Biochemist: The target is bL9, a protein of the bacterial large ribosomal subunit, and the binder is a nanobody. Residues are numbered sequentially along each chain, without an antibody scheme.

Target: MKVILTKDVEGWGTIGDIIDVKRGFARNYLIPKGFALEATESHIKHVQEILKQKARKLEREKAKAEEIAKQLEGLEIEIKKSVGTTGKLFGSVTTSDIAEVLKEKGIEVEKKKIMLRNPIKNIGSYNITIRLHPQVSATIKVHVTPENI

Starting nanobody: DVQLVESGGGLVHPGGSLRLSCAASGRSVSDYNMGWFRQAPGKDREFVAAILRINDYTYYADSVQGRFTISRDNDKNSVYLQMNSLKPEDTAVYYCAAREREGFLNYVSQADYWGRGTQVTVSS

The two are predicted to dock like this:
């Protein structure tokens, strides 16, 4: 049975792919879960319109993201934390901590857009990438410094 | 593998018509999603039209909708682009493209095979 994906499905494909699957898998999982539609002409047309709307939305959002990136590029922020004798923090610096300091400076950025794989656990200076849009990012420098002694 | 050769380009006045041909060899056009892309000087290659392997479903870029028609002729192993009401902004090198995986052919990165291109110039 041929189906067209309406969403990205790990292991199977991306939105707009047409795949041939067992009828039971389509009828009992993909279609009821909203991951696919039967590959009829009307459903193919429907998915194409979804993809067109997504592309137009991303283009409109790009200009807004570029404005925020100008505010962020080259920005340096300081975060003070309590440290032990080795320079290791008693806590950590997270994307939430970075987002909060940026908000204090009048720059609203969702924490999920701040690229930090692991919380920062040591003092130092870190270059942090903020991905505002698939085609727009900015880099800030985060200085993690001792609060006391 | 499939080889694609475009023809039918040329110089035409605004409002005129041209028909582009894409002749395939090596494999049948019925095995592929087929499409046309174009590249104007100083611009990125952009989508124009496609005809899907499934049901010969056709779709077009907004800028050419209603003016251009893509078609497939399996007997001649060819794909065509009928271009009507041509405008100066349609001036570009037009490329035939083929994608083997079923789905849309919307982006340059999705195409597996390309022709060499044919020049279309719309000028008074």
């Amino acid at each position: 049975m041929k189906v067209i994906l309406t969403k990205d499905v790990e292991g199977w494909g991306t939105i707009g792919d047409i795949i041939d699957v067992k009828r039971g898998f389509a009828r009992n999982y993909l279609i009821p879960k909203g991951f696919a539609l039967e590959a009829t002409e009307s459903h193919i047309k429907h998915v194409q319109e979804i993809l067109k709307q997504k592309a137009r939305k991303l283009e409109r959002e790009k200009a807004k993201a570029e404005e925020i990136a100008k505010q962020l590029e080259g920005l340096e922020i300081e975060i003070k934390k309590s440290v032990g004798t080795t320079g290791k923090l008693f806590g950590s610096v997270t994307t939430s901590d970075i987002a909060e300091v940026l908000k204090e400076k009048g720059i609203e950025v969702e924490k999920k857009k701040i690229m930090l794989r692991n919380p920062i656990k040591n003092i130092g200076s870190y270059n942090i990438t903020i991905r505002l849009h698939p085609q727009v990012s900015a880099t800030i420098k985060v200085h993690v410094t001792p609060e006391n002694i | 593998d499939v080889q694609l050769v475009e023809s039918g380009g040329g110089l035409v006045h605004p409002g005129g018509s041209l028909r582009l041909s894409c002749a395939a060899s090596g494999r049948s056009v019925s095995d592929y999603n087929m499409g046309w892309f174009r590249q104007a000087p100083g611009k990125d290659r952009e989508f124009v039209a496609a005809i899907l392997r499934i049901n010969d479903y056709t779709y077009y870029a907004d800028s050419v909708q209603g003016r251009f028609t893509i078609s497939r002729d399996n007997d001649k192993n060819s794909v065509y682009l009928q271009m009507n009401s041509l405008k100066p902004e349609d001036t570009a090198v037009y490329y035939c493209a083929a994608r083997e995986r079923e789905g849309f052919l919307n982006y340059v990165s999705q195409a597996d095979y390309w022709g060499r291109g044919t020049q279309v110039t719309v000028s008074s």

What does the site look like?

Structural biologist: Strands carrying target K2, I4, D17 and I18 lie beside a helical stretch bearing I44, Q48 and L51, mixing hydrophobic and charged surface. All structures and binding effects here are computed predictions, not measurements.

Biochemist: Nanobody V108, in CDR3, has no steady contact with the target. Does V108→A improve predicted recognition?

Structural biologist: Yes, recognition improves, and this variant becomes the parent sequence. Alanine makes no steady contact either, so the contacts don't explain the gain.

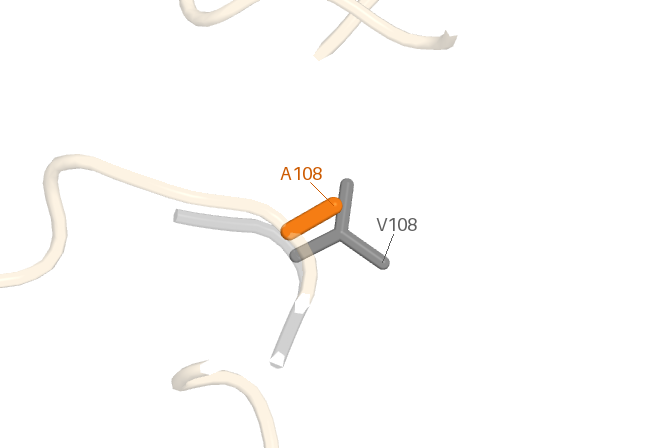
V108→A has no target residue near enough to draw; close-ups show old side chains in gray, new ones in orange and target residues in blue. Each close-up shows one of several predicted models, with close polar atoms joined by dashes; some don't hold up in repeat predictions, and the text doesn't count them.

Biochemist: CDR2's Y57 rests against target E41, I44 and K45, while CDR3's R101 forms a salt bridge with target D17. Say whether Y57→R with R101→E raises predicted binding.

Structural biologist: It doesn't; it lowers it sharply, and no reliable pose emerges. Glutamate could repel D17, and arginine could repel K45, but their effects can't be separated.

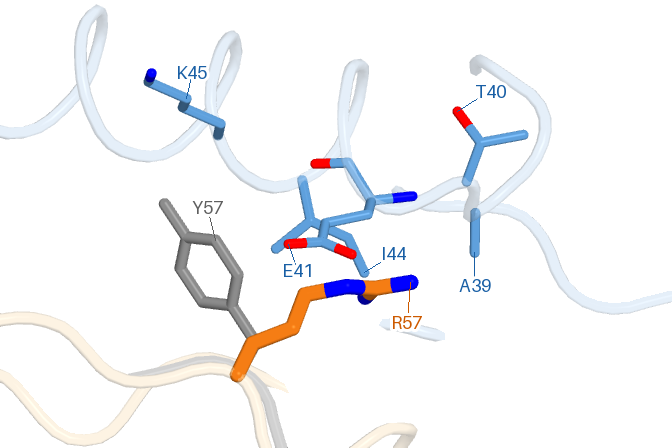
Y57→R, overlaid on the parent's pose, near target E41, I44 and K45.

Biochemist: With R101→Y alone, at that D17 salt bridge, does the modelled binder become less sticky?

Structural biologist: Yes, much less sticky, with no dependable placement on the target. Tyrosine can't supply a positive charge, which suggests that arginine's pairing with D17 matters.

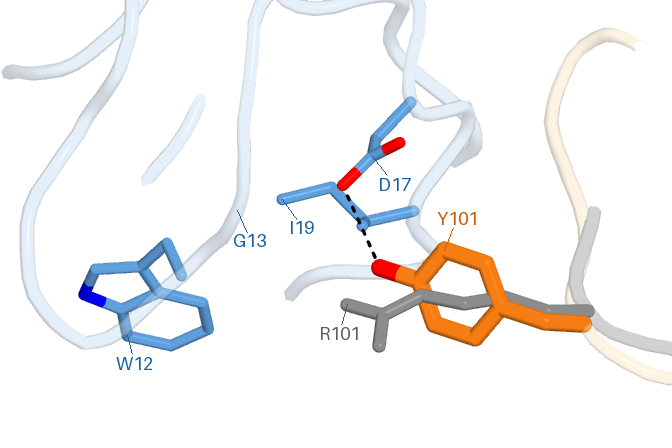
R101→Y near target W12, G13, D17 and I19.

Biochemist: CDR2's L52 only grazes target I44. Which direction does predicted affinity move with L52→W plus R101→K, again at the D17 bridge?

Structural biologist: Steeply downward, leaving the pose uncertain. Lysine keeps the charge but lacks arginine's reach and hydrogen-bonding geometry, while tryptophan may be too bulky. Either could be responsible.

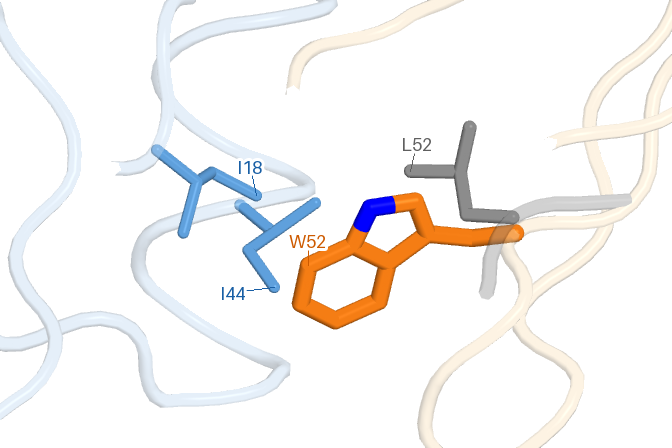
L52→W, overlaid on the parent's pose, near target I18 and I44.

Biochemist: CDR2's Y59 leans on target Q48, and CDR3's G103 brushes target G16, D17 and I18. Does Y59→F with G103→R improve predicted recognition?

Structural biologist: No, it worsens greatly, and no convincing complex forms. There may be no room for arginine so near the target strand, though losing tyrosine's hydroxyl could also contribute.

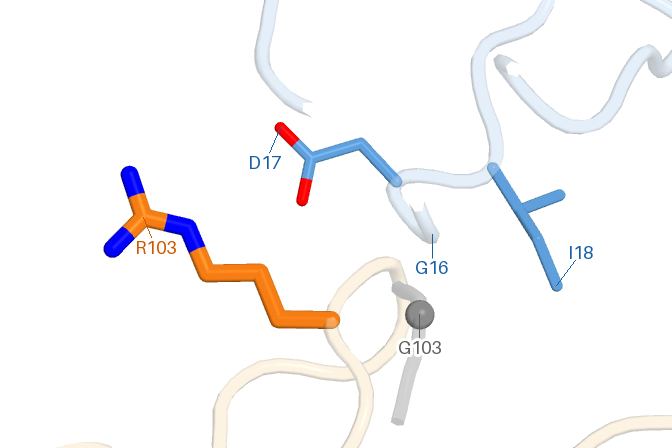
G103→R, overlaid on the parent's pose, near target G16, D17 and I18.

Biochemist: In CDR3, F104 nestles among target I4, G16, I44, V47, Q48 and L51, and N106 hydrogen-bonds to Q48. Say whether F104→L with N106→R raises predicted binding.

Structural biologist: It does, and both enter the parent sequence. L104 keeps those neighbours except I44 and adds a backbone-to-backbone hydrogen bond with G16. Nanobody R106 and Y107 lie against target L51, while nanobody I54 loses touch with I18 and I44. The smaller leucine may let the loop settle closer, but neither substitution can be credited alone.

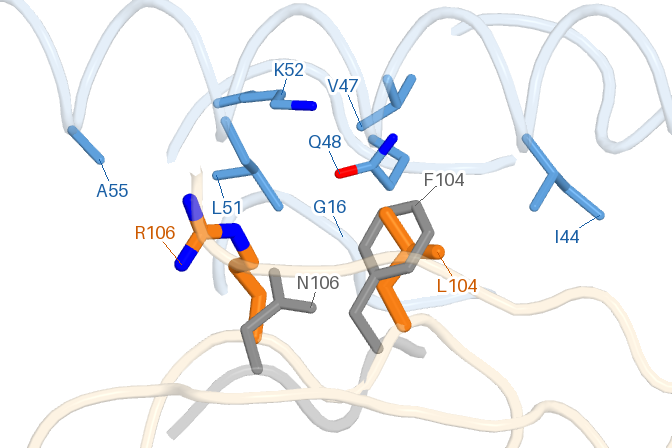
F104→L and N106→R near target G16, V47, Q48, L51 and K52.

Biochemist: CDR2's I54 now has no steady target contact, and neither does CDR3's S109. With I54→L and S109→G, does the modelled binder become less sticky?

Structural biologist: No, it becomes stickier, and both are carried forward. L54 meets target K2 and I18, and the G109 backbone hydrogen-bonds to target E59 and K62. Nanobody L52 also settles against I18 and I44, and R101 bonds to the target's W12 backbone, although the D62 bridge to target R56 and the Y107 contact with L51 go. Leucine's different branching and glycine's flexibility may both help the fit.

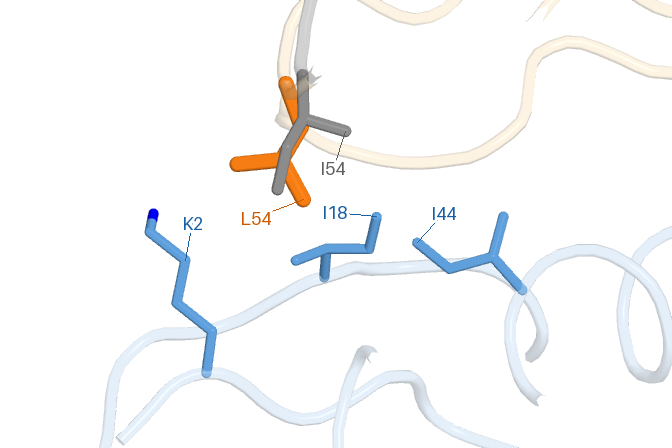
I54→L, with the old binder overlaid on the new pose, near target K2, I18 and I44.

Biochemist: In this parent, Y57 contacts target I44, K45 and Q48. R106 hydrogen-bonds to Q48 and lies along L51 and K52. Which way does predicted affinity move with Y57→F and R106→Y?

Structural biologist: Far downward. F57 keeps the same neighbours, but Y106 retains only L51. Nanobody Y107 loses target A55 and E59, and G109 loses its E59 bond. That suggests a loosened CDR3, without clearing the lost hydroxyl at 57 of blame.

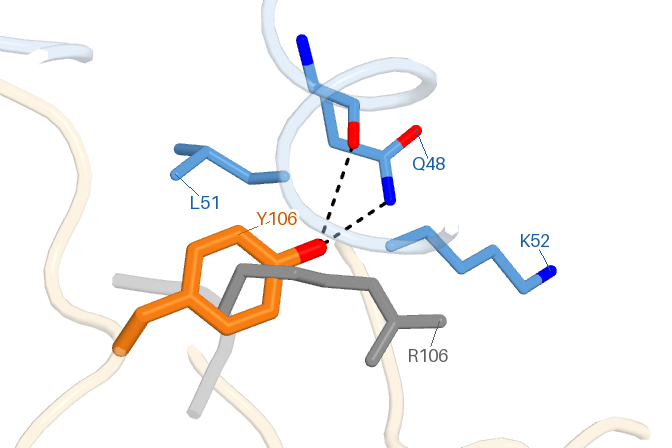
R106→Y near target Q48, L51 and K52.

Biochemist: Next to R106, with its Q48, L51 and K52 contacts, Y107 covers target A55, L58 and E59. Does R106→I with Y107→K improve predicted recognition?

Structural biologist: No, recognition worsens. I106 touches only L51, K107 finds no steady partner, and G109 loses its bonds to the helix. Nanobody Y60 gains a backbone bond to target K52, and D62 bridges to R56 again, but these apparently can't replace CDR3's hold.

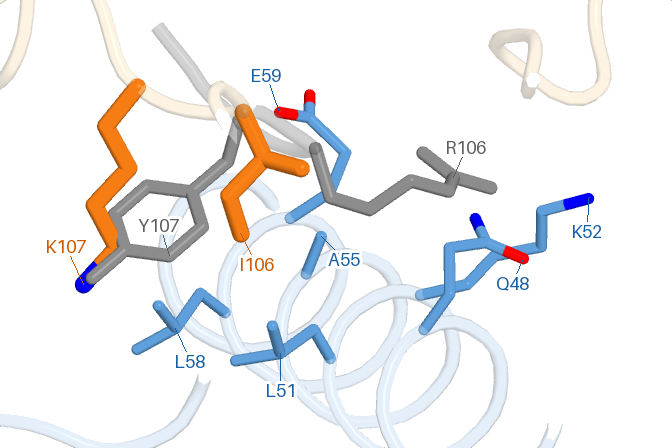
R106→I and Y107→K near target Q48, L51, A55, L58 and E59.

Biochemist: Back to Y57, against target I44, K45 and Q48. Say whether Y57→D raises predicted binding.

Structural biologist: It doesn't; binding falls heavily, with no trustworthy pose. Aspartate could in principle pair with K45, but it is short and charged, and probably can't replace a ring covering that helical surface.

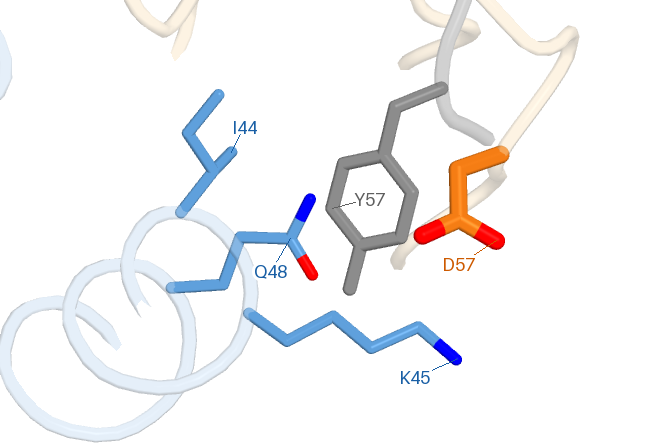
Y57→D near target I44, K45 and Q48.

Biochemist: L54 touches target K2 and I18, and CDR3's R99 forms a salt bridge with target D17. With L54→D and R99→K, does the modelled binder become less sticky?

Structural biologist: Yes, far less. Yet D54 bridges to K2, K99 still bridges to D17, and the nanobody's D44 pairs with target K62. Meanwhile, position 54 loses I18, R106 loses its Q48 bond, and Y107 and G109 let go of E59. Added salt bridges seem a poor trade for that fit.

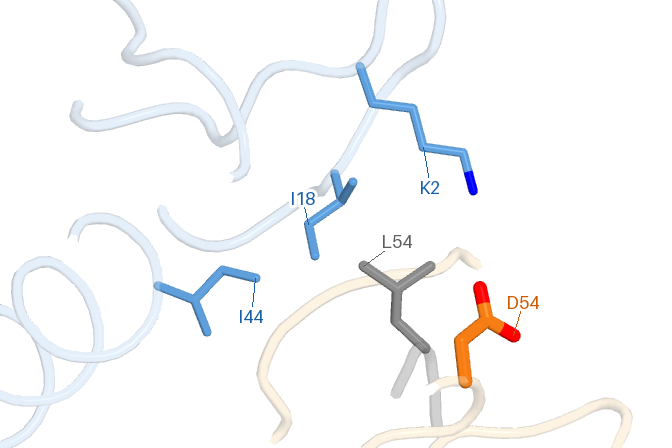
L54→D near target K2, I18 and I44.

Biochemist: R99 pairs with D17, while L104 sits among target I4, V47, Q48 and L51 and bonds to the G16 backbone. Where does predicted affinity go with R99→Y and L104→T?

Structural biologist: Sharply downward, with no settled pose. Tyrosine removes a charge partner for D17, and threonine probably underfills a largely hydrophobic pocket. Either might be enough.

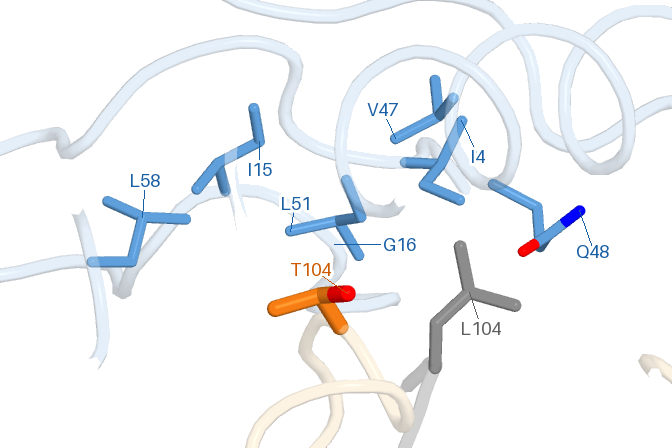
L104→T, overlaid on the parent's pose, near target I4, G16, V47 and L51.

Biochemist: CDR3's E102 lies against target I18, and their backbones hydrogen-bond. Y107 covers target A55, L58 and E59. Does E102→V with Y107→G improve predicted recognition?

Structural biologist: No, it worsens severely, and the nanobody can't be placed reliably. Glycine removes the ring from the helix, and valine's branching might disturb the backbone pairing, but the shares are unknown.

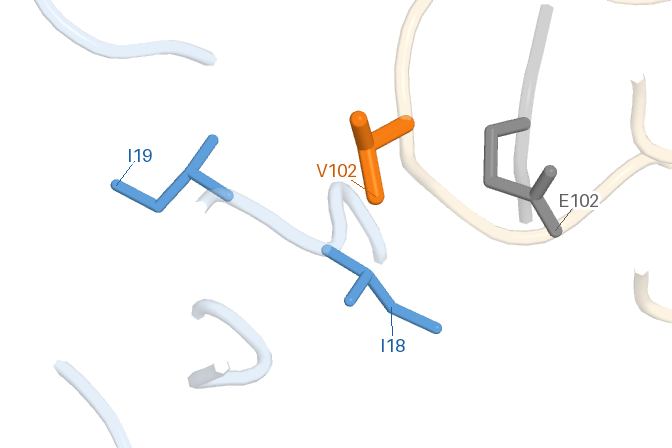
E102→V near target I18 and I19.

Biochemist: Take E102, against I18, and L104, in its pocket by target I4, V47 and L51. Say whether E102→A with L104→G raises predicted binding.

Structural biologist: It doesn't; it lowers it greatly, without a credible pose. Both could still make backbone hydrogen bonds in principle, so the missing side chains, one or both, probably matter.

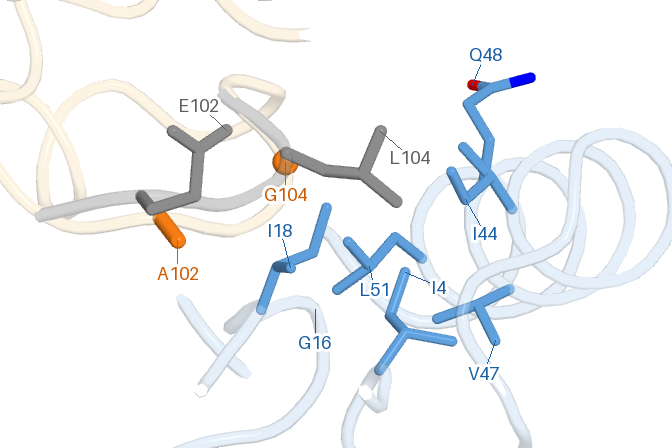
L104→G and E102→A, overlaid on the parent's pose, near target I4, I18, V47 and L51.

Biochemist: With Y57→L, replacing the ring against target I44, K45 and Q48, does the modelled binder become less sticky?

Structural biologist: Yes, much less. L57 touches E41, I44 and K45 but not Q48. Despite new framework salt bridges to target R56 and K62, R106 loses its Q48 bond, and Y107 and G109 lose E59. Hydrophobicity alone seems insufficient; tyrosine's shape may help position the whole nanobody.

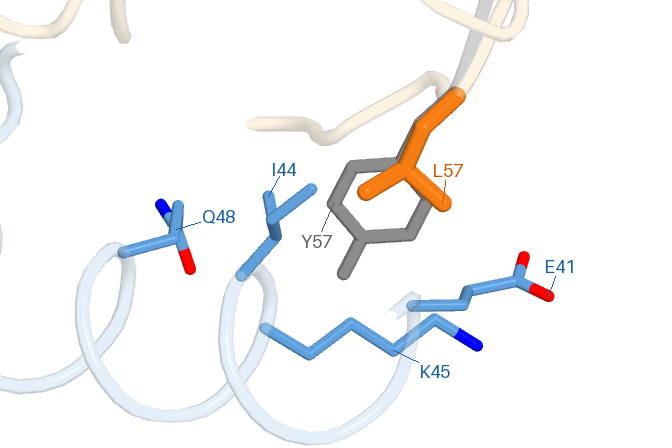
Y57→L near target E41, I44, K45 and Q48.

Biochemist: E102 pairs with target I18, whereas CDR3's Q110 only skims target I15 and L51. Which direction does predicted affinity move with E102→R and Q110→H?

Structural biologist: A long way downward, and the pose is unresolved. Reversing the charge near target K2 may be unfavorable, though histidine's part is unknown.

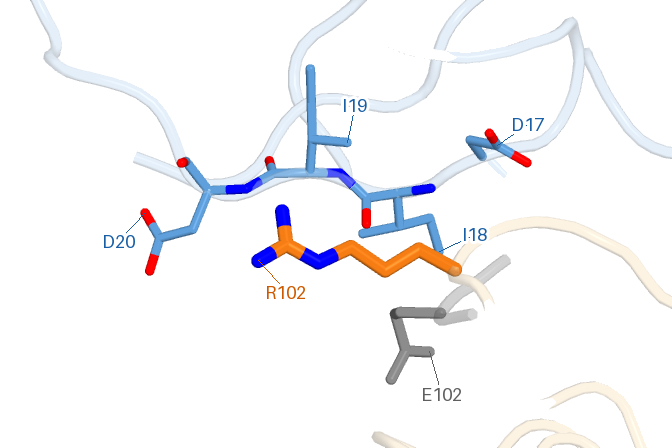
E102→R, overlaid on the parent's pose, near target D17, I18, I19 and D20.

Biochemist: L104 occupies the pocket by target I4, V47 and L51, and the G109 backbone bonds to target E59 and K62. Does L104→Q with G109→E improve predicted recognition?

Structural biologist: No, it drops markedly, with no reliable complex. Glutamine brings a polar amide into greasy surroundings, while glutamate could restrict the backbone or repel E59. Either could explain it.

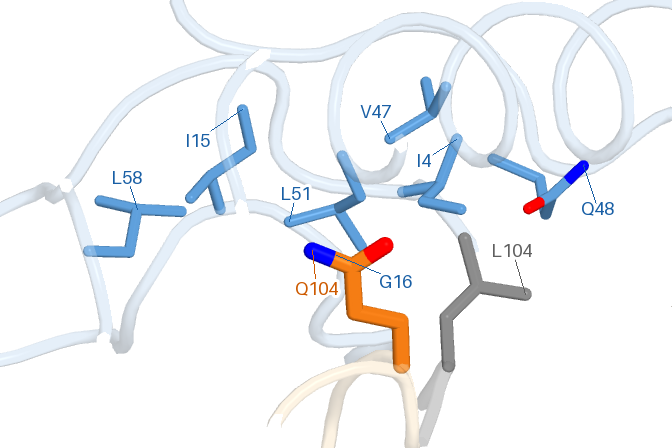
L104→Q, overlaid on the parent's pose, near target I4, G16, V47 and L51.

Biochemist: E102 has both side-chain and backbone contact with target I18. Say whether E102→M alone raises predicted binding.

Structural biologist: It doesn't; it lowers it substantially. Methionine still touches I18, but the backbone bond disappears and the pose shifts. R106 loses its Q48 bond and K52 contact, and Y107 loses L58. Glutamate may help align the loop, perhaps through attraction to target K2, its salt-bridge partner in the starting design.

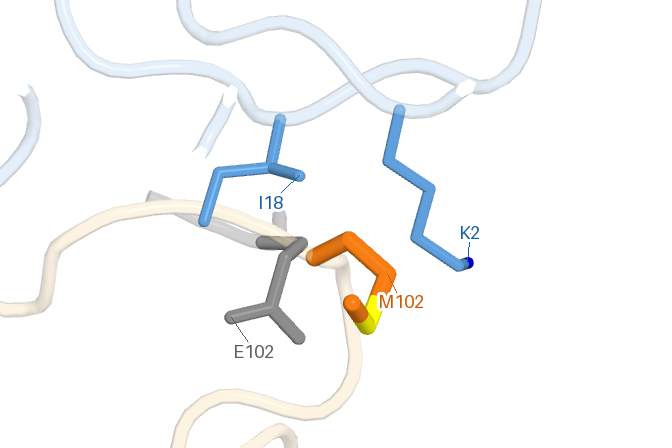
E102→M near target K2 and I18.

Biochemist: Which design comes out best overall?

Structural biologist: The parent carrying I54→L, F104→L, N106→R, V108→A and S109→G. It is predicted to bind far better than the start, though its modelled interface is only moderately confident.

Final nanobody: DVQLVESGGGLVHPGGSLRLSCAASGRSVSDYNMGWFRQAPGKDREFVAAILRLNDYTYYADSVQGRFTISRDNDKNSVYLQMNSLKPEDTAVYYCAAREREGLLRYAGQADYWGRGTQVTVSS

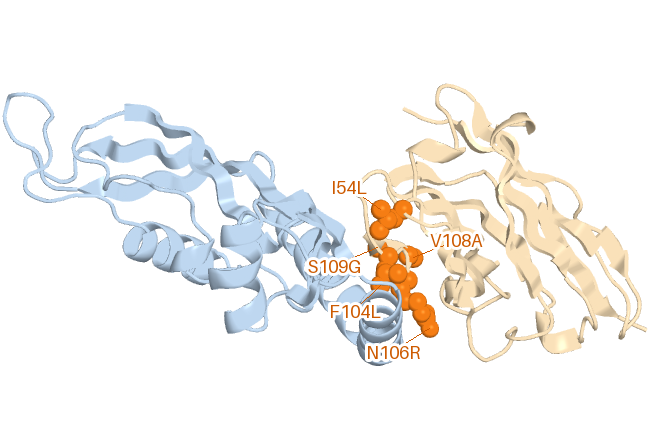
The final complex, with the target pale blue, the binder pale orange and side chains that differ from the start as orange spheres.

Biochemist: So what does this target want from a binder?

Structural biologist: The predictions favor a CDR3 that spans strand and helix. On the strand side, that means arginines at 99 and 101 facing target D17, and glutamate at 102 with its backbone paired to I18. Leucine at 104 fills the hydrophobic pocket by target I4, V47 and L51. Along the helix, they favor arginine at 106 for Q48, tyrosine at 107 over A55 and L58, and small residues at 108 and 109.

In CDR2, they favor leucines at 52 and 54 against target I18, and tyrosines at 57 and 59 against the helix, with framework D62 pairing with target K52.

Single substitutions argue most directly against replacing Y57, R101 or E102. Paired ones suggest, less certainly, avoiding bulk at 103, small or polar residues at 104, and loss of the ring at 107. Extra salt bridges are not predicted to make up for a loosened CDR3.